The target was a GRF-type domain-containing protein from Solanaceae.

Target sequence: MSKNRCSSKRIYHCGEVANHFTSKILLNPGRRFYKCPKPENEGCGFWEWHDEEFPDAALIAVNNVRLKAANHEIKMLNVSLEVLKVERNGLTEKIELIEAMKNFEVKKTMELEDKVVKLK

Starting minibinder sequence: ESAEEKIKKLLKSIQKDFAELRKLIAKLMTLKPGSKEFKKTLKKAKKVRAKFFRKQEKMFEMIKEAMAQ

Predicted complex (target, then binder):
């Protein structure tokens, strides 16, 4: 059965709208479509996707962008870890120095106390 | 939850331990050697340092695993 259409050839001539009318609908980004160029009240209401549905291709593209961003973030976290290793070594040295200095002060105090006892 | 999000949470926890360790070190510098408070503060600083080391090793292993993908 032939359906009554607004000239299929005219839609073909006018139907290359896809690159400038990118779908803003989440599931069909950039998918091209044909539509009747006439106003809604004069047109036949013809509307058809030009591109086949490629949900797998769109999903793959989104996942590739995600993977690239995730890899970059992991590299930045690795840099942060290297900075933390340097800071760790510095704090460890400070704790060890403080402990050594305080143990030395205690030792010197005990030696002086012992000398006082022996003079008696 | 993604690997990078888990690693970010661990990094924040490590940064908190680092800030606490700096405070404890500053306190140690003001305390009398051999005092009860010095010994208590030193013991706490060593415990926080051990947590810091353990978390850094975990972060290293998580990054290593993530980069091997």
């Amino acid at each position: 059965m032939s359906k009554n259409r607004c000239s299929s050839k005219r839609i073909y001539h006018c139907g290359e709208v896809a690159n400038h009318f990118t779908s803003k609908i989440l599931l069909n980004p950039g998918r091209r479509f044909y539509k009747c160029p006439k106003p809604e009240n004069e047109g036949c209401g013809f509307w058809e996707w030009h591109d086949e549905e490629f949900p797998d291709a769109a999903l793959i593209a989104v996942n590739n962008v995600r993977l690239k961003a995730a890899n970059h973030e992991i590299k930045m976290l690795n840099v942060s870890l290297e900075v933390l290793k340097v800071e760790r070594n510095g704090l460890t040295e400070k704790i060890e120095l403080i402990e050594a200095m305080k143990n030395f002060e205690v030792k010197k105090t005990m030696e002086l106390e012992d000398k006082v006892v022996k003079l008696k | 939850e993604s690997a990078e999000e888990k690693i970010k949470k661990l990094l924040k926890s490590i940064q908190k331990d680092f800030a606490e360790l700096r405070k404890l070190i500053a306190k140690l510098m003001t305390l009398k050697p051999g005092s009860k408070e010095f010994k208590k503060t030193l013991k706490k600083a060593k415990k926080v340092r051990a947590k810091f080391f353990r978390k850094q090793e975990k972060m290293f292993e998580m990054i290593k695993e993530a980069m091997a993908q």

Every structure and binding outcome described here came from computation, not from experiment.

## Step 1: L11->V

The edit L11->V, in the binder's first helix, lowered predicted affinity relative to the template, meaning the best design so far, here the starting one. L11 had rested against target S80 and L84. The variant could not be placed reliably on the target, so its new contacts were unknown. Valine is shorter than leucine and its β-branch suits a helix less well, either of which may have mattered. The template kept L11.

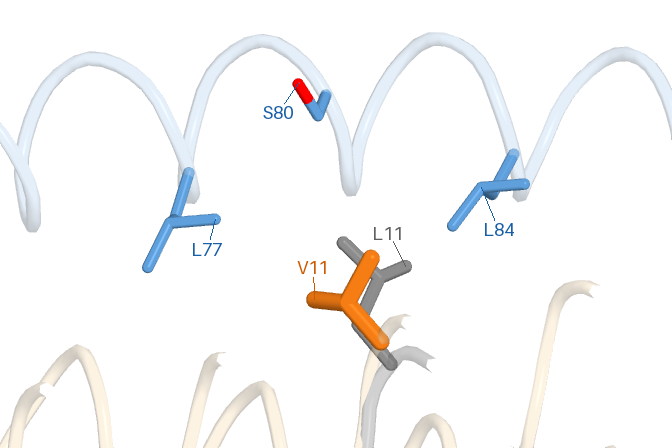
Binder edit L11->V, with the old side chain in gray, the new one in orange, and target L77, S80 and L84 in blue. Dashes in these pictures mark polar contacts in a single prediction; some don't hold up in repeat predictions, and the text doesn't count them.

## Step 2: I14->T and M59->Q

With I14->T in the first helix and M59->Q in the second, predicted affinity fell, and neither edit was kept. Binder I14 had touched target L84, while M59 had lain against target L77 and L81. No dependable model of the new complex emerged. Both edits brought polar groups to positions facing leucines, whose side chains offer no hydrogen bonds to replace those lost to water. That was a plausible cost, though it could not be divided between the two.

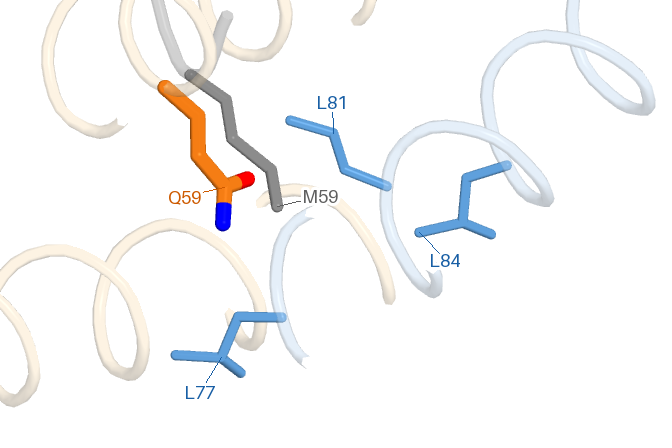
Binder edit M59->Q beside target L77, L81 and L84.

## Step 3: M59->F

Predicted affinity fell when M59->F was made alone. Phenylalanine preserved the nonpolar character of the side chain facing target L77 and L81, but exchanged a flexible chain for a rigid ring. The variant's placement was uncertain, leaving only the inference that shape mattered here as well as hydrophobicity. Methionine stayed.

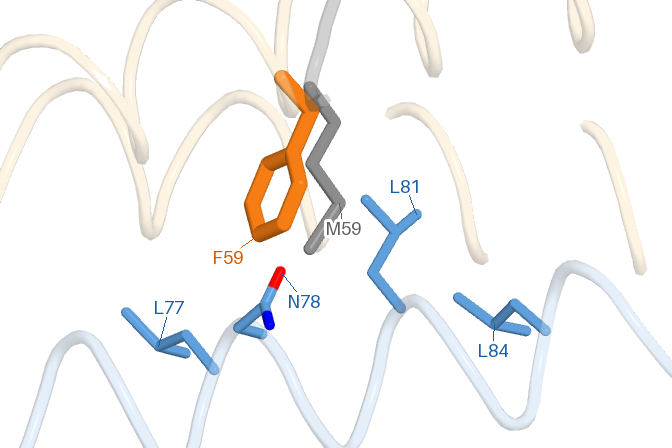
Binder edit M59->F with target L77, N78, L81 and L84.

## Step 4: L21->Y and F53->L

Pairing L21->Y in the first helix with F53->L in the second brought predicted affinity down. In the template, which was retained, L21 met target L91 and I95, and F53 lay against target R88. Tyrosine may have crowded the first site, or leucine may have been a poor substitute for a flat ring beside arginine. Without a trustworthy structure of the variant, neither explanation could be preferred.

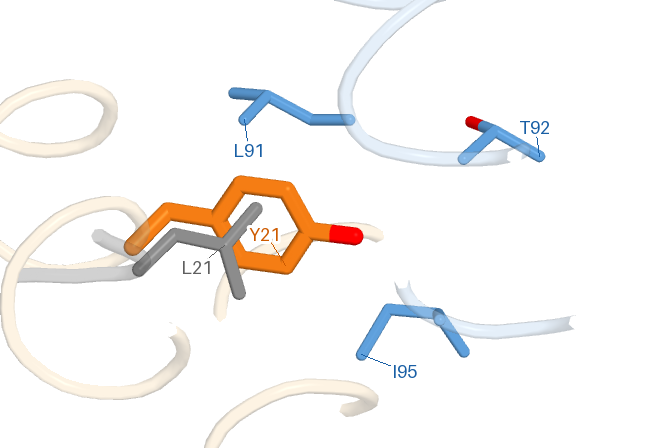
Binder edit L21->Y near target L91, T92 and I95.

## Step 5: Q56->I

The second-helix edit Q56->I caused a fall in predicted affinity and was set aside. Binder Q56 had contacted target L84 and R88, forming hydrogen bonds to the backbone of the former and to the arginine. The new arrangement was unresolved, but an isoleucine side chain can make neither bond. The amide probably supplied something that nonpolar bulk could not replace.

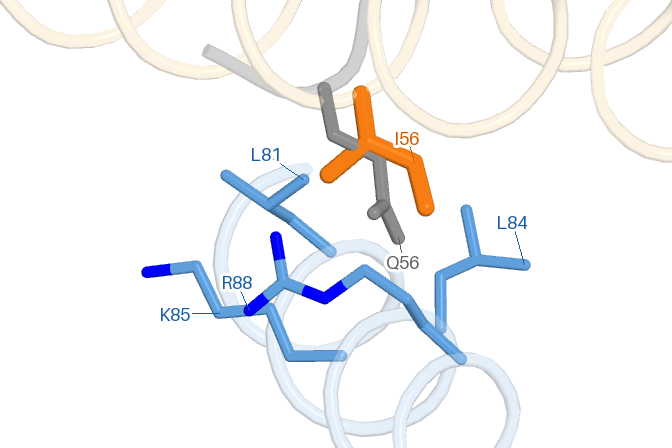
Binder edit Q56->I among target L81, L84, K85 and R88.

## Step 6: E4->D and K8->L

E4->D and K8->L, one turn apart near the start of the first helix, together lowered predicted affinity. Binder E4 had touched target A70, E73 and I74, and K8 had lain along target E73 and L77, forming a salt bridge with E73. Aspartate shortened one side chain while keeping its negative charge, and leucine removed the positive charge needed for the bridge. Either could have hurt, but the variant had no reliable bound model. Both edits were dropped.

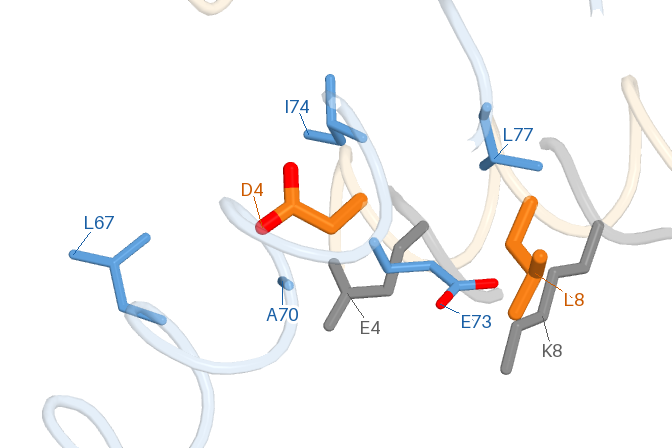
Binder edits E4->D and K8->L with target L67, A70, E73, I74 and L77.

## Step 7: M59->W

After M59->W, predicted affinity fell, and the binder's position on the target was left in doubt. Tryptophan, like phenylalanine, put a rigid aromatic group where methionine had fitted against target L77 and L81. Together with the less clear-cut glutamine result, this suggested that the site favored a side chain both pliable and nonpolar. The template was unchanged.

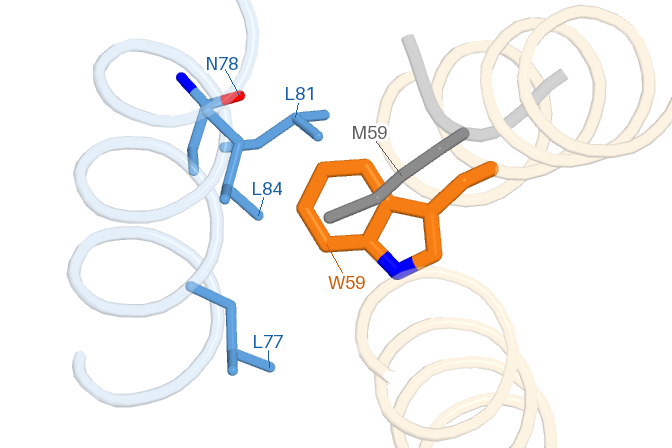
Binder edit M59->W beside target L77, N78, L81 and L84.

## Step 8: E4->Y and K8->R

The combination of E4->Y and K8->R lowered predicted affinity and was not carried forward. Arginine retained the charge with which K8 had paired with target E73, though with a different shape, while tyrosine introduced a large ring at the position facing target A70 and I74. No new contacts could be assigned with confidence. Conserving the positive charge was evidently not enough to make this pair acceptable.

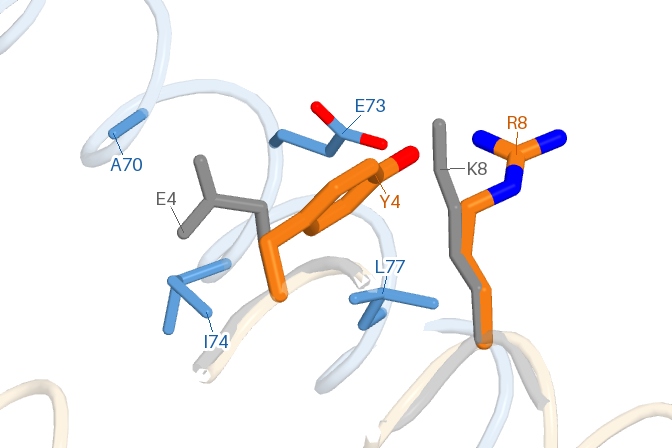
Binder edits E4->Y and K8->R, with the variant overlaid on the template's pose, beside target A70, E73, I74 and L77.

## Step 9: E4->G and I14->A

Predicted affinity fell with the first-helix edits E4->G and I14->A, and the template stood. Glycine removed the side chain that had met target A70, E73 and I74, and alanine cut back the one that had reached target L84. Lost contact surface was a reasonable explanation, as was glycine's tendency to loosen helices, but the modelled complex was too uncertain to confirm either.

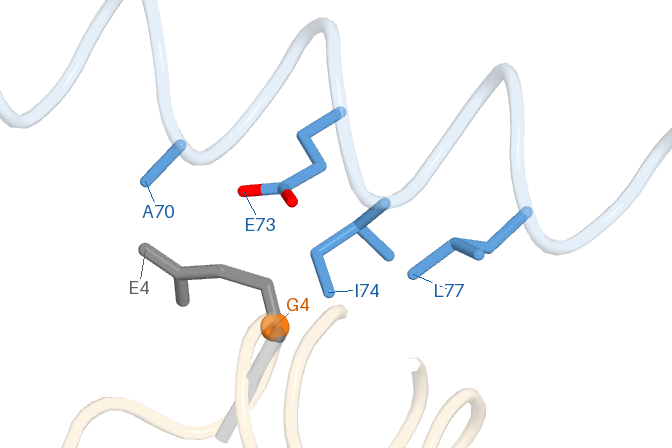
Binder edit E4->G near target A70, E73, I74 and L77.

## Step 10: I14->Y

Made alone, I14->Y lowered predicted affinity. It replaced the compact aliphatic group beside target L84 with a long ring ending in a hydroxyl, and no convincing bound arrangement was found. A medium-sized nonpolar residue may have suited this position best, a reading also consistent with the paired edits to threonine and alanine. The template retained I14.

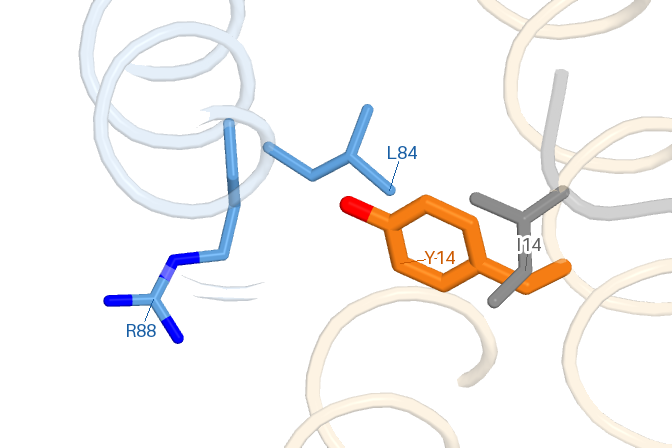
Binder edit I14->Y with target L84 and R88.

## Step 11: K39->E

With K39->E in the second helix, predicted affinity rose sharply. Binder K39 had made no lasting contact with the target, whereas E39 formed a salt bridge with target K102. Reversing the charge gave that lysine a complementary partner, which probably accounted for the gain, since no other edit was made. A position just outside the interface had thus become part of it, and this variant became the template.

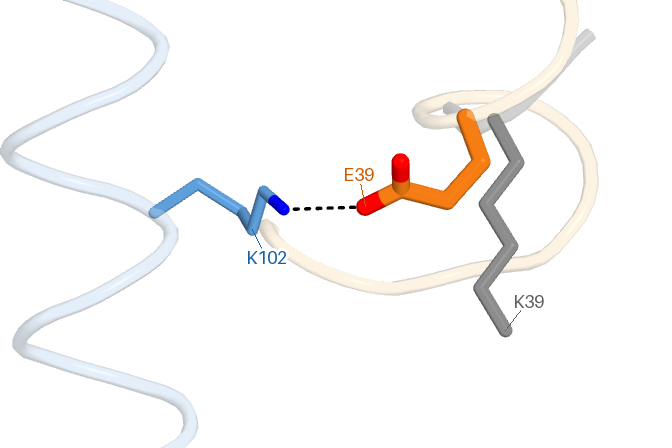
Binder edit K39->E beside target K102.

## Step 12: E4->I and R49->N

E4->I in the first helix and R49->N in the second together raised predicted affinity. In the template, E4 had touched target E73 and I74, holding its negative charge close to that of E73. Isoleucine removed this like-charge pairing and fitted against target A70, E73 and I74. Binder R49 had leaned on target T92 and I95, and the shorter asparagine kept the I95 contact while hydrogen bonding to T92.

Elsewhere, binder L11 shifted from target L84 to S80, binder F52 picked up L84, and binder K8 lost its packing against target E73 and L77. Relief of repulsion and the new hydrogen bond were both plausible benefits, but neither was tested alone. Both edits entered the template.

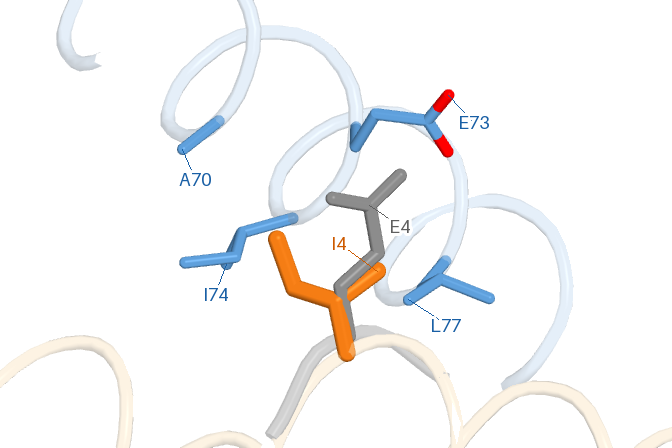
Binder edit E4->I with target A70, E73, I74 and L77.

## Step 13: P33->W and L42->Y

When P33->W in the connecting loop was combined with L42->Y in the second helix, predicted affinity fell steeply. Locally, both residues gained contacts. W33 reached target I98 and M101 as well as K102, which proline had already touched, and Y42 kept leucine's contact with target E99 while adding a hydrogen bond to it and a contact with I98.

However, binder F38 lost its hold on target I98 and K102, and the salt bridge from binder K46 to target E99 disappeared. The large rings may have displaced useful neighbors, or the loop may have depended on proline's rigidity. Binder K8 regained target L77, but the variant was discarded.

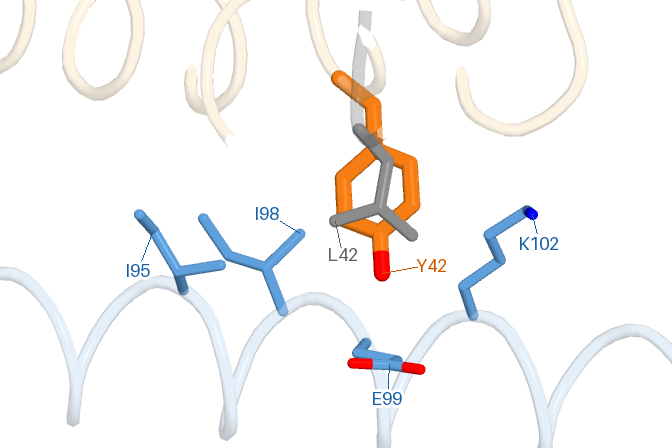
Binder edit L42->Y among target I95, I98, E99 and K102.

## Step 14: F18->I and I25->M

The first-helix edits F18->I and I25->M left predicted affinity about level. I18 still touched target E87 but no longer reached L91, while the longer M25 added target K94 and I98 to the existing L91 and I95 contacts. Binder R22 gained a salt bridge to target E87 but also approached the like charge of target K94, and binder Q56 lost its bond to the target L84 backbone and its packing against R88. Gains and losses appeared to cancel, and the template stayed as it was.

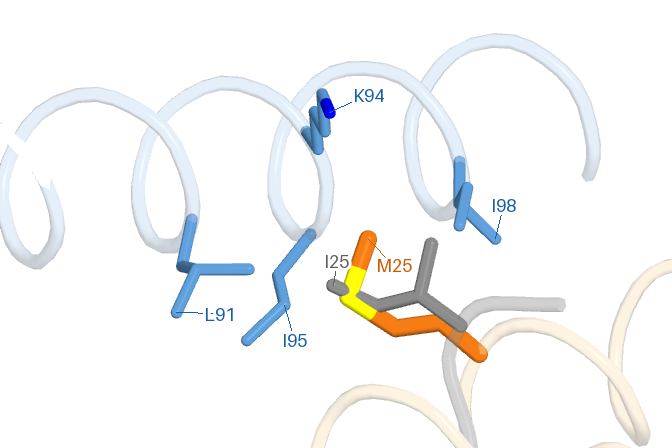
Binder edit I25->M with target L91, K94, I95 and I98.

## Step 15: I7->F and E39->Y

A large fall in predicted affinity followed I7->F in the first helix and E39->Y in the second. F7 touched target I74 in addition to L77, but Y39 only grazed target K102, and the salt bridge was gone. Binder F60 gained target E82 and K85, while binder I14 and F52 lost target L84 and binder L11 lost target S80. Given step 11, the missing charge pair was the likelier cause, although F7 may have contributed. Neither edit was kept.

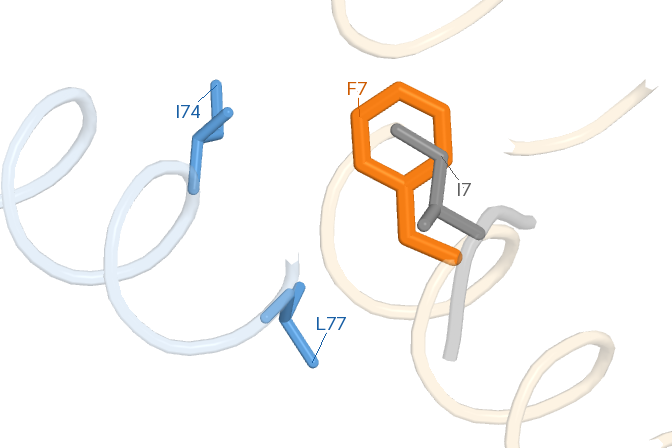
Binder edit I7->F beside target I74 and L77.

## Step 16: F18->Y

Predicted affinity was essentially unchanged by F18->Y. Tyrosine lay against target E87 and L91 just as phenylalanine had, although binder R22 lost touch with L91 and binder Q56 lost its hydrogen bond to the target L84 backbone. The added hydroxyl seemed to be tolerated without offering any advantage, so the template kept F18.

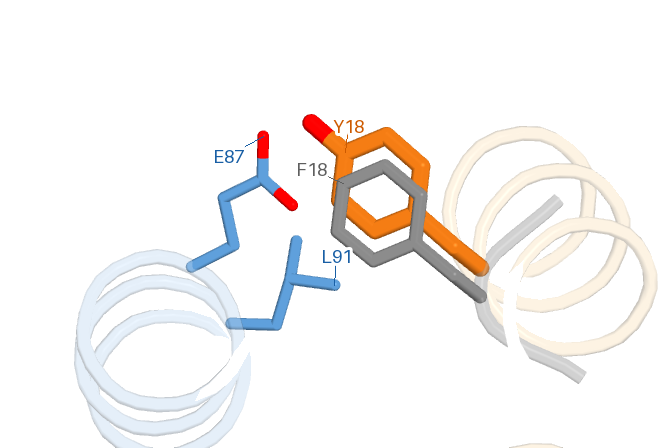
Binder edit F18->Y with target E87 and L91.

## Step 17: F52->I

The second-helix edit F52->I raised predicted affinity. F52 had contacted target L84 and R88, whereas the smaller isoleucine touched only R88. Binder F18 now reached L84, and binder K8 again lay along target E73 and L77, while binder L11, I14 and R22 lost their respective packing against target S80, L84 and L91. Removing the ring may have let the helices settle more comfortably, but the contacts alone did not explain the gain. The edit was carried into the template.

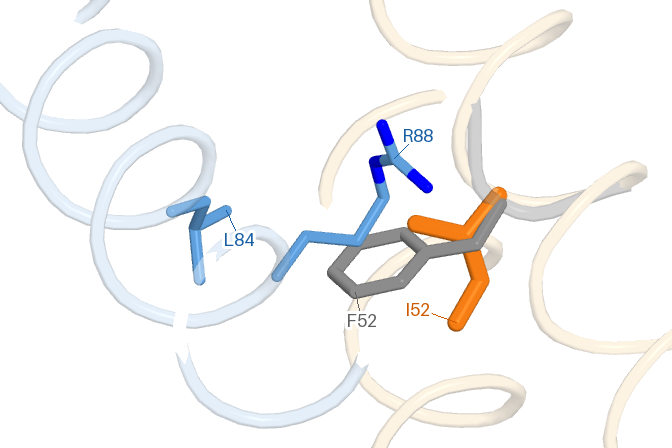
Binder edit F52->I near target L84 and R88.

## Step 18: L11->K

With L11->K, predicted affinity held roughly steady. In this template, L11 only brushed target L77, S80 and L84, and the lysine settled against S80 and hydrogen bonded to it. Binder R22, P33 and Q56 gained contacts with target L91, E105 and L84, respectively, while binder M59 lost target L77. Unlike valine, lysine is long and favors helices, which might explain why it was tolerated, although the two were tested on different templates. The edit was not adopted.

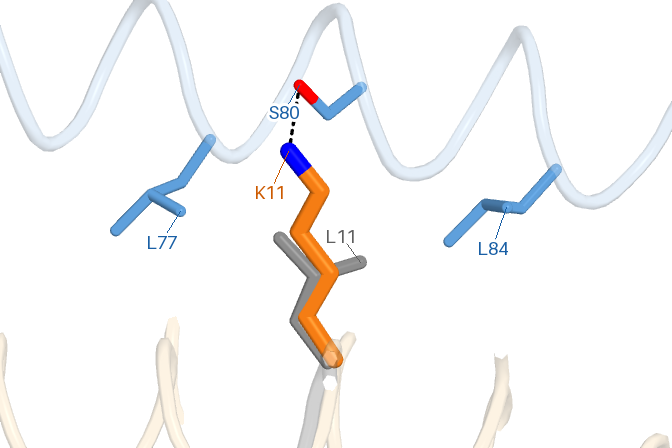
Binder edit L11->K beside target L77, S80 and L84.

## Step 19: F38->D

F38->D, early in the second helix, made little difference to predicted affinity. The ring had covered target I98 and K102. Aspartate gave up I98 but stayed against K102 and formed a salt bridge with it, while binder E39 lost its own bridge. Target K102 also gained hydrogen bonds to the backbones of binder L28 and L31, and packed against L28. The lysine appeared to have traded one set of partners for a comparable set, and the template retained F38.

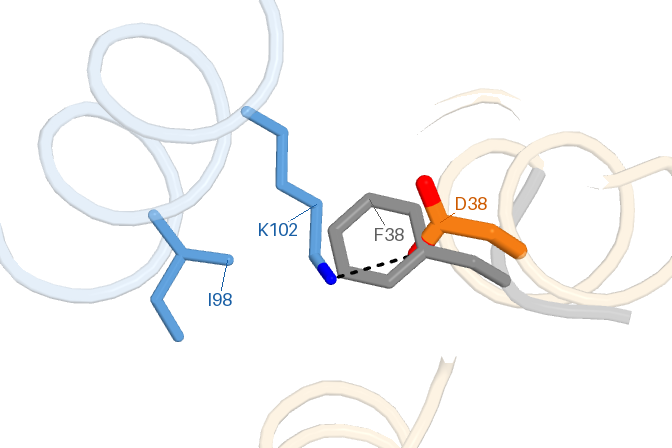
Binder edit F38->D with target I98 and K102.

## The best design

The highest-ranked variant was the template from step 17, which differed from the start by E4->I, K39->E, R49->N and F52->I. Its predicted affinity was far above that of the starting design, and its interface was modelled with confidence.

Final sequence: ESAIEKIKKLLKSIQKDFAELRKLIAKLMTLKPGSKEFEKTLKKAKKVNAKIFRKQEKMFEMIKEAMAQ

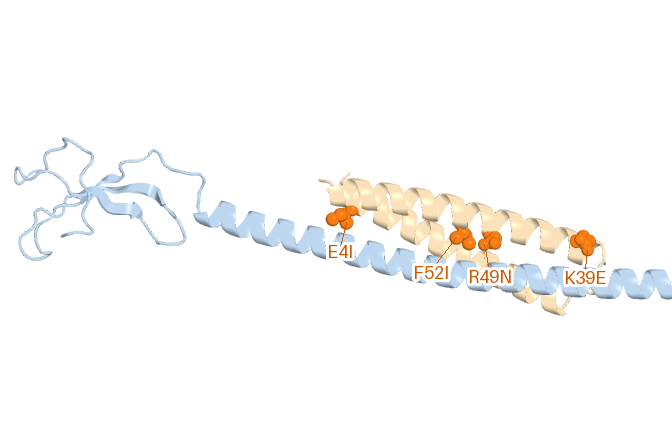
The whole final complex, with the target in pale blue, the binder in pale orange, and the side chains that differ from the start as orange spheres.

## What the target favored

The predictions favored a binder whose two helices covered the target's nonpolar helical stripe of I74, L77, L81, L84, L91, I95 and I98. Binder I4, I7, M59, F60, I63, A66 and M67 covered one end, F18, L21 and I25 the middle, and L28 and F38 the other end. Fit appeared to count for more than size: flexible methionine outranked aromatic rings at binder position 59, isoleucine outranked them at 14 and 52, and leucine outranked valine at 11.

Beside this stripe, the predictions favored complementary polar groups. The clearest case was an acidic partner for target K102, supplied by binder E39, with D38 apparently able to take over the bridge. Binder K8, R22 and K46 paired with target E73, E87 and E99, respectively. The amide of binder Q56 bonded to the target L84 backbone, and that of N49 to target R88 and T92, although N49 was favored only jointly with I4.

The changes to avoid, on these predictions, were leaving target K102 without an acidic partner, replacing binder Q56 with a nonpolar residue, and introducing bulky rings at binder positions 33 and 42 together, where new contacts came at the expense of established ones.